Scientist: The target is a recombinase from Gammaproteobacteria. The site is a largely helical surface with an adjoining loop that carries a methionine and a tryptophan. The binder is a nanobody, numbered sequentially along its chain.

Target sequence: MDYEEYELLVEQQRVKNNQLLEQFESHLKGEKLSEKTVSKHLNNLDFYVNHYLLYEEIIEPQNGGVEEIGYFFEGWFPRKAMWSSPESVKATITVLKKFYKYLLSQGLVSLSQYSELLEVIKENKYEWTSYYQPMESGW

Starting nanobody: QLQLVESGGGLVQAGGSLRLSCTASGSIYGAGWFRQGPGKEREFVAYIGVKYDYTYYADSVKGRFTISRDNAKNTLYLQMNSLKSEDTAVYYCAAQVDGDILNLVWGKGTRVTVSS

The two are predicted to dock like this:
């Protein structure tokens, strides 16, 4: 695949991801969350699906849970998010759980995929939130 | 290349207020403020995203500082209220370039000194 073909596929996936984020936004608003909370959730989720999952490969959101979430929190997020902190890790975990539950309800992921994601989170959450390097992060 | 121009730093008495500005020469995905105090490492202060209009604050400034943006002027602001001596630092604007958000661009910094 040449570079131009690859970039076209990335942009096609970004369009699909943005449509899915709009659907999820409507779902979150139906949960009576504040506008501030919804915006925070969508920003954290956008960073995952449109920036991490499209970083060096094209990984669809429905395929990006179990196999990618550890690499994201252990390396990519601390280096690439200006706002990374134990608190923002916890907030991002929260929206990822909500998002993959939403995908389950839409038939886009299976119950076994969702259950495995929850197990990975349970097994690693302490380490991800306790590993806080104060980046003062010169990036 | 994206350029960031900061302004608004200065000397202010404790309890006072100051507003920093940062103007970007091109499109940004999101931007924020960092600071480096005497003898300290540079630390995160506040972030604002463009797409979803959300903000993040360091715990040390929550409730006292407000980050905002003016899209027409391509400028972000940091309103700093109830200033304390520990807020004394060089404040740096940093932005993620639209279309290349994995590369961060830094301003040269503006000094804020809070006197008692």
């Amino acid at each position: 695949m040449d570079y131009e073909e690859y970039e076209l596929l990335v942009e096609q996936q970004r369009v699909k991801n943005n449509q899915l984020l709009e659907q999820f936004e409507s779902h979150l608003k139906g949960e009576k969350l504040s506008e501030k909370t919804v915006s925070k959730h969508l920003n954290n989720l956008d960073f995952y699906v449109n920036h991490y999952l499209l970083y060096e490969e094209i990984i669809e959101p429905q395929n990006g849970g179990v196999e990618e979430i550890g690499y994201f929190f252990e390396g990519w997020f601390p280096r690439k998010a200006m706002w990374s902190s134990p608190e923002s890790v916890k907030a991002t975990i929260t929206v990822l759980k909500k998002f993959y539950k939403y995908l389950l309800s839409q038939g886009l992921v299976s119950l076994s995929q969702y259950s495995e994601l929850l197990e990975v989170i349970k097994e690693n959450k302490y380490e991800w939130t306790s590993y806080y390097q104060p980046m003062e992060s010169g990036w | 290349q994206l350029q960031l121009v900061e302004s608004g730093g200065g000397l202010v008495q404790a309890g006072g207020s100051l507003r920093l500005s940062c103007t970007a020469s091109g499109s940004i995905y999101g931007a924020g403020w960092f600071r480096q105090g005497p003898g300290k490492e540079r630390e995160f202060v506040a972030y604002i995203g463009v797409k979803y209009d959300y903000t993040y604050y360091a715990d040390s400034v929550k409730g006292r500082f407000t980050i905002s943006r003016d899209n027409a002027k391509n400028t972000l602001y940091l309103q700093m209220n109830s200033l304390k001596s520990e807020d004394t630092a060089v404040y740096y604007c940093a932005a993620q370039v639209d279309g290349d958000i994995l590369n961060l661009v830094w301003g040269k910094g503006t000094r804020v000194t809070v006197s008692s």

How should I read the comparisons?

Colleague: Every effect on binding comes from a computed assessment of a modelled structure, with nothing measured experimentally. Each mutant is compared with the reference, meaning the best design up to that point.

Scientist: What does Gln96Tyr do in the nanobody's CDR3 loop?

Colleague: Predicted affinity rises sharply, and this mutant becomes the reference. Glutamine only rests against target Met82. Tyrosine lies against both Met82 and Trp83 and hydrogen-bonds to the backbone of Lys80 and Met82. Fuller coverage of this hydrophobic target loop probably contributes.

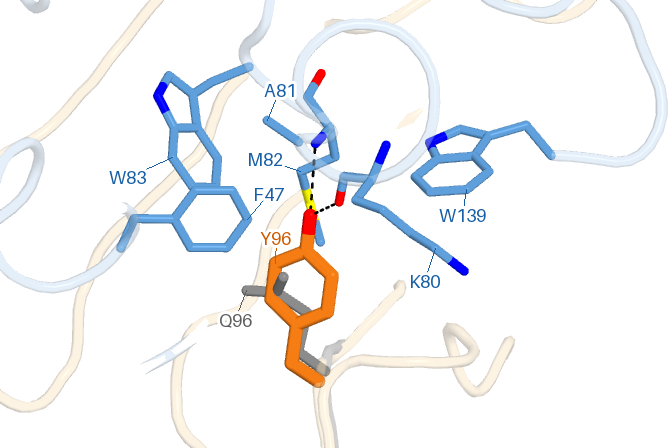
Gln96Tyr beside target Lys80, Met82 and Trp83, with the old side chain gray, the new one orange and target residues blue. Dashes in these pictures mark polar contacts in a single prediction; the text goes by what most predictions agree on, which may be fewer bonds.

Scientist: And Leu104Trp, further along CDR3?

Colleague: It is expected to hurt badly. Either side chain contacts target Met82, but the nanobody shifts, losing its Tyr96 hydrogen bond to target Lys80 and its Tyr47 contact with Met82. The bulky indole may not fit without displacing its neighbours.

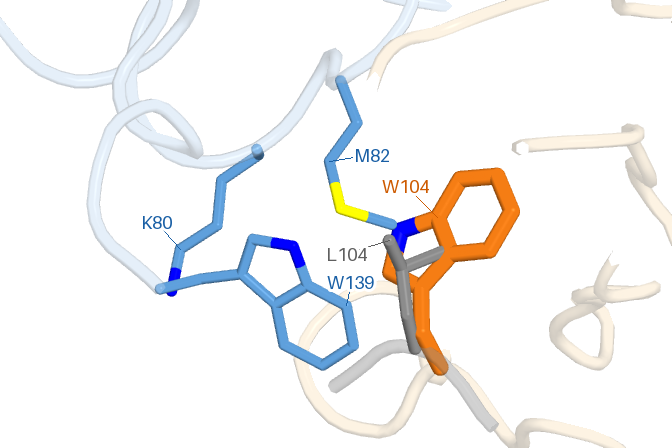
Leu104Trp with target Lys80, Met82 and Trp139.

Scientist: What about Tyr52Thr in CDR2?

Colleague: That makes a far poorer predicted binder. Tyrosine lies across Leu42, Asn43 and Asp46 on a target helix, which threonine only grazes. Binder Lys51 also loses its hydrogen bond to target Asn18. Threonine seems too short to cover this surface.

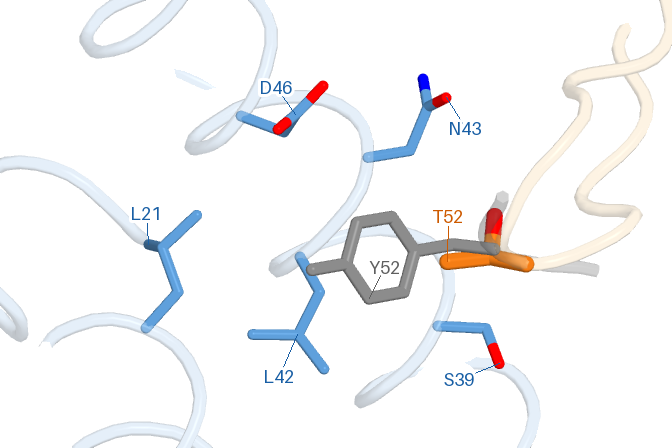
Tyr52Thr with target Ser39, Leu42, Asn43 and Asp46.

Scientist: How does Tyr29Ile fare in CDR1?

Colleague: Predicted affinity is about the same, so Tyr29 stays. It hydrogen-bonds to target Asp46 and contacts Phe47 and His51, whereas isoleucine merely brushes His51. Those interactions apparently add little overall.

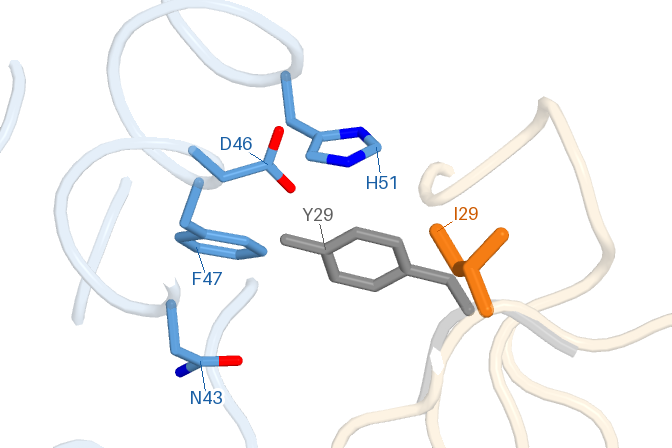
Tyr29Ile with target Asp46, Phe47 and His51.

Scientist: Back at binder position 96, what happens with Tyr96Leu?

Colleague: Predicted affinity falls. Leucine still meets target Met82, but gives up Trp83 and both hydrogen bonds to the backbone. Hydrophobicity alone appears insufficient, and the shorter, branched side chain may lack the reach.

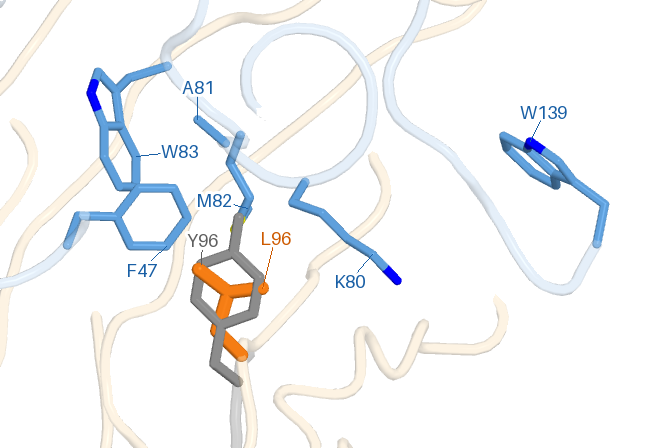
Tyr96Leu with target Lys80, Met82 and Trp83.

Scientist: What does Tyr52His give?

Colleague: A large drop in predicted affinity. Histidine keeps the contacts with target Leu42, Asn43 and Asp46, and its backbone even gains a hydrogen bond to Ser39, so the contacts don't explain the result. Perhaps a smaller, more polar ring suits this patch less well.

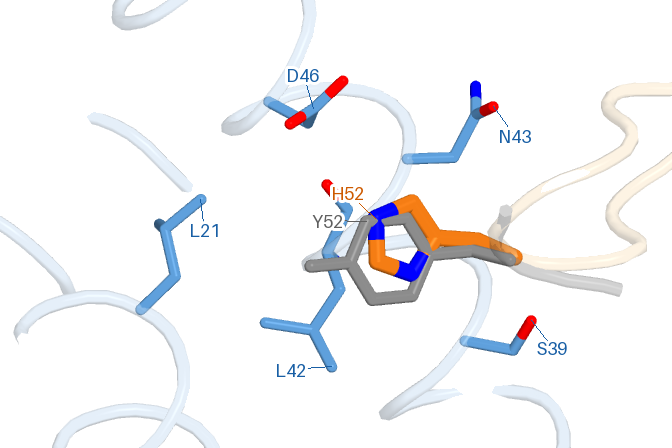
Tyr52His with target Ser39, Leu42, Asn43 and Asp46.

Scientist: And Tyr96Arg?

Colleague: This mutant is a much poorer predicted binder. Arginine loses tyrosine's packing and hydrogen bonds and only skims target Lys80, while binder Ile101 leaves target Phe47. A positive charge plausibly sits badly beside a lysine and a hydrophobic loop.

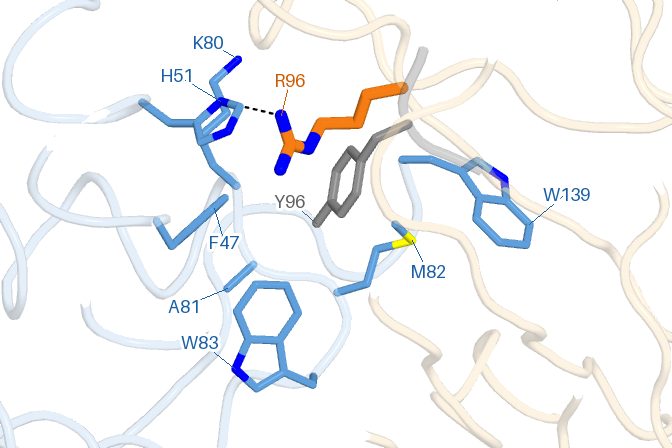
Tyr96Arg with target Phe47, Lys80, Met82 and Trp83.

Scientist: What is the effect of Tyr54Leu in CDR2?

Colleague: It is expected to hurt. Tyrosine contacts target Ser39 and Lys40, while leucine contacts Lys40 and Asn43. That exchange offers no clear explanation, though leucine's branched shape might fit awkwardly against the helix.

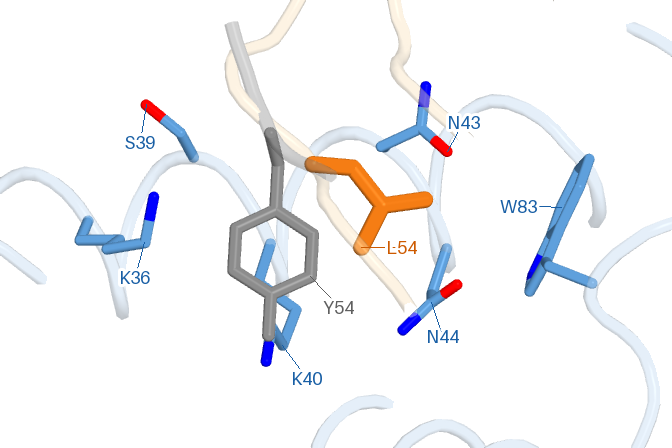
Tyr54Leu with target Ser39, Lys40 and Asn43.

Scientist: How about Tyr52Gln?

Colleague: Predicted affinity goes down. Glutamine makes no lasting contact where tyrosine covers target Leu42, Asn43 and Asp46. Binder Tyr29 and Lys51 also lose their hydrogen bonds to target Asp46 and Asn18, although binder Tyr54 gains one to Asn44. A flexible polar chain seems a poor replacement for the broad ring.

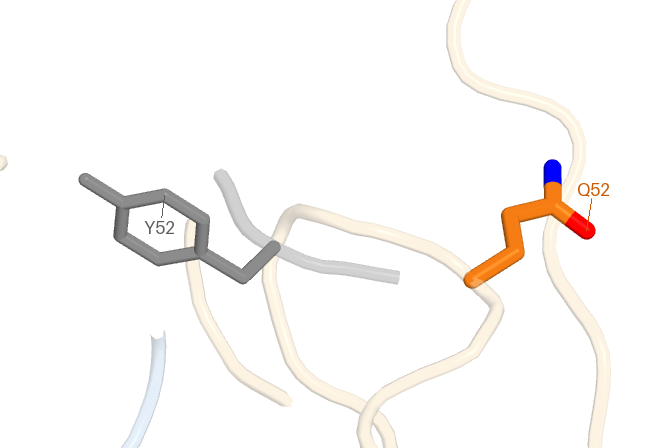
Tyr52Gln, with the old binder laid onto the new pose.

Scientist: Next door, what does Asp53Gly do?

Colleague: It makes little difference to predicted binding and isn't carried forward. Aspartate hardly reaches target Ser39, and glycine has no persistent contact, so there seems to be little to lose.

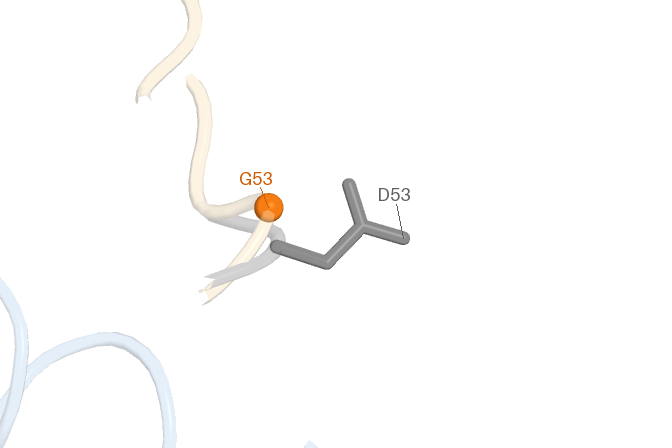
A close-up of Asp53Gly in the binder.

Scientist: And Ile101Thr in CDR3?

Colleague: Predicted affinity holds roughly level, and Ile101 stays. Isoleucine sits against target Phe47, His51 and Trp76, while threonine has no stable partner. Despite appearances, that packing seems dispensable.

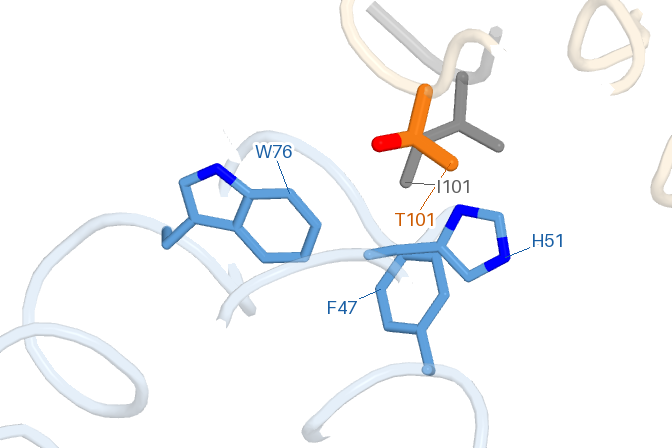
Ile101Thr with target Phe47, His51 and Trp76.

Scientist: What about the neighbouring substitution, Asp100Val?

Colleague: It gives a better predicted binder, which becomes the reference with Gln96Tyr+Asp100Val. Aspartate has no settled contact, but valine nestles against Tyr6, Glu7 and Val10 on the target's N-terminal helix. The backbones of binder Gly99 and Val100 both hydrogen-bond to target Arg14, and binder Ile101 trades target Phe47 and His51 for Tyr6. Removing a negative charge near Glu7 and adding a nonpolar surface may let the loop settle there, outweighing a lost salt bridge between binder Lys62 and target Glu87.

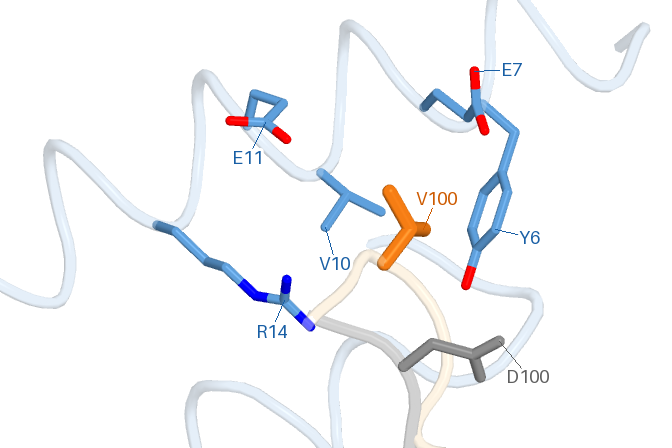
Asp100Val with target Tyr6, Glu7, Val10 and Arg14, the old binder laid onto the new pose.

Scientist: On that background, how does Tyr96Met compare?

Colleague: The two are about equal in predicted affinity, so Tyr96 remains. Methionine lacks tyrosine's hydrogen bonds to the target backbone but preserves its packing with Met82, Trp83 and Trp139. This suggests that an uncharged side chain with enough reach matters more than those bonds, at least on this background.

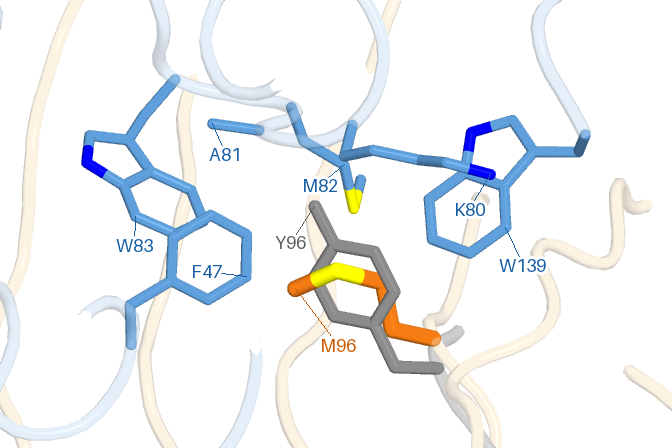
Tyr96Met with target Lys80, Met82, Trp83 and Trp139.

Scientist: What comes of Tyr56Leu, at the far end of CDR2?

Colleague: Predicted binding is essentially unchanged, and the reference keeps Tyr56. Both side chains lean on target Trp83, a contact that apparently doesn't require an aromatic partner.

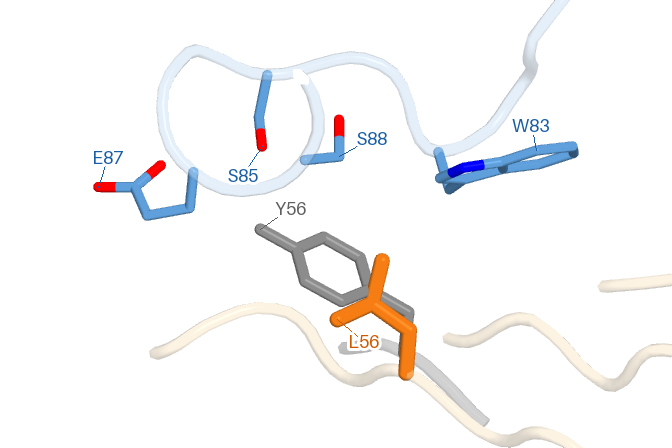
Tyr56Leu with target Trp83, Glu87 and Ser88.

Scientist: And Tyr47Met, just before CDR2?

Colleague: That substitution is expected to hurt. Both residues contact target Met82 and Trp83, although binder Ala94 loses touch with Met82. The direct contacts leave the decline unexplained, but a rigid ring might support this cluster better than a flexible chain.

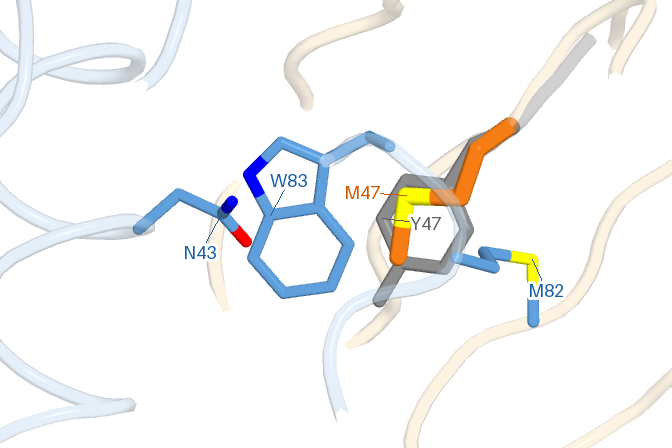
Tyr47Met with target Asn43, Met82 and Trp83.

Scientist: What happens with Tyr54Ala?

Colleague: Predicted affinity rises, and Ala54 joins the reference. Tyrosine here contacts only target Lys40, whereas alanine fits against Ser39, Lys40 and Asn43. Binder Tyr52 gains packing and a backbone hydrogen bond with target Ser39, and binder Tyr56 reaches Lys40. A methyl group may let CDR2 sit closer to the helix than either tyrosine or leucine allows.

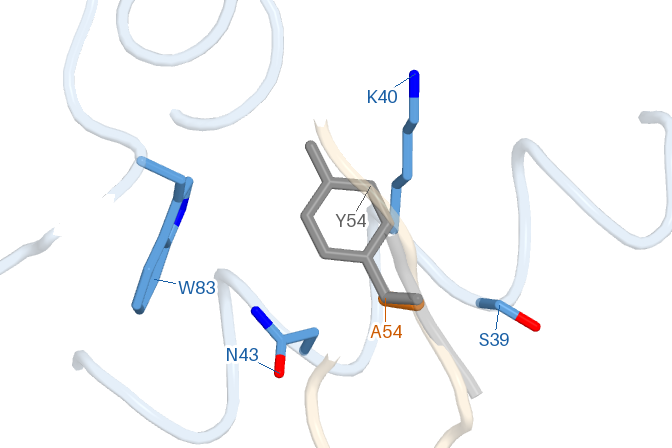
Tyr54Ala with target Ser39, Lys40 and Asn43.

Scientist: How does Val100Pro do?

Colleague: It is expected to be roughly neutral, so Val100 stays. Proline loses target Tyr6 but keeps Glu7, Val10 and the backbone hydrogen bond to Arg14. Either compact nonpolar residue seems to serve.

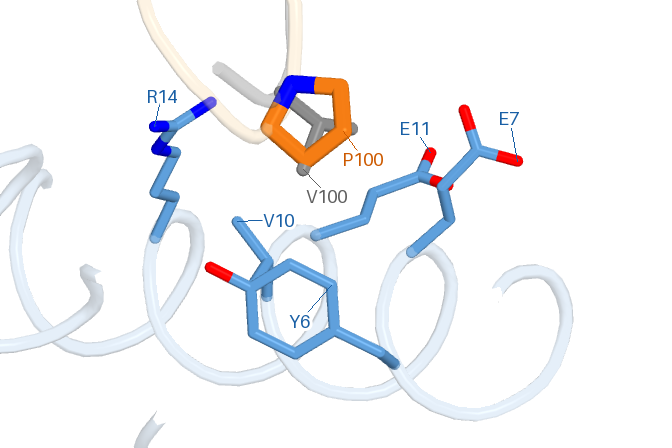
Val100Pro with target Tyr6, Glu7, Val10 and Arg14.

Scientist: And Gly99Ala beside it?

Colleague: The mutant is a poorer predicted binder. Its backbone hydrogen bond switches from target Arg14 to His51. Other contacts rearrange too, with binder Leu102 gaining target Trp76 and binder Tyr96 losing target Trp139. Glycine may permit a loop shape that even a methyl group disturbs.

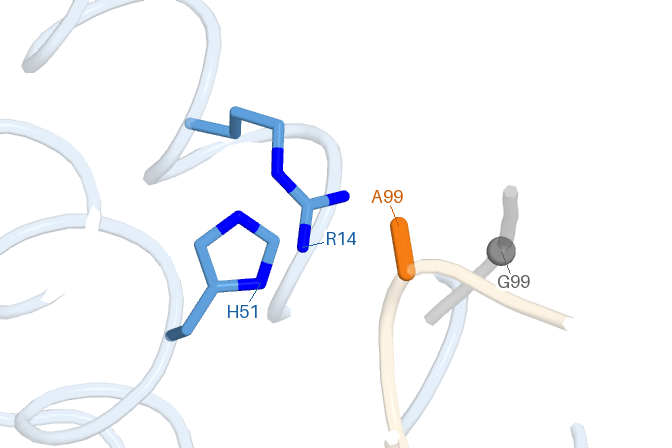
Gly99Ala with target Arg14 and His51.

Scientist: Which design comes out best overall?

Colleague: Gln96Tyr+Asp100Val+Tyr54Ala, a far better predicted binder than the start, with a confidently modelled interface.

Its sequence is: QLQLVESGGGLVQAGGSLRLSCTASGSIYGAGWFRQGPGKEREFVAYIGVKYDATYYADSVKGRFTISRDNAKNTLYLQMNSLKSEDTAVYYCAAYVDGVILNLVWGKGTRVTVSS

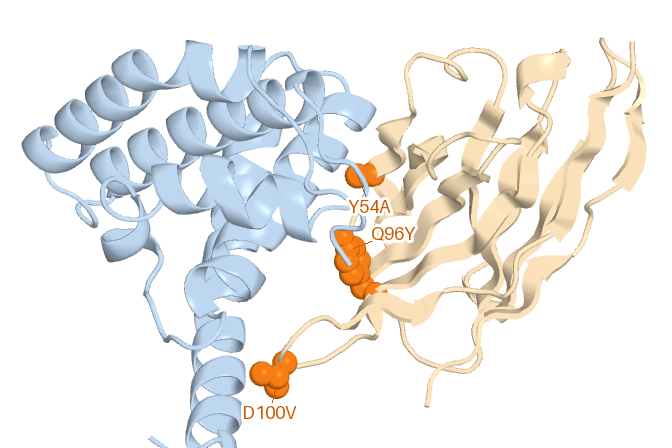
The whole final complex, with the target pale blue, the binder pale orange and side chains that differ from the start as orange spheres.

Scientist: So what does this target want from a binder?

Colleague: The predictions favor covering three patches. Around target Met82 and Trp83, they favor hydrophobic packing, with tyrosine or methionine at binder position 96, tyrosine over methionine at 47, and leucine over tryptophan at 104. Along the target helix from Ser39 to Asp46, they favor the full ring of binder Tyr52 alongside a small alanine at 54. At the target's N-terminal helix, they favor valine or proline at binder position 100, with Gly99 offering its backbone to target Arg14.

Binder positions 29, 53, 56 and 101 each tolerate the one substitution tried. The predictions argue against arginine, glutamine or leucine at 96, smaller polar residues at 52, bulk at 54, aspartate at 100, and even alanine at 99.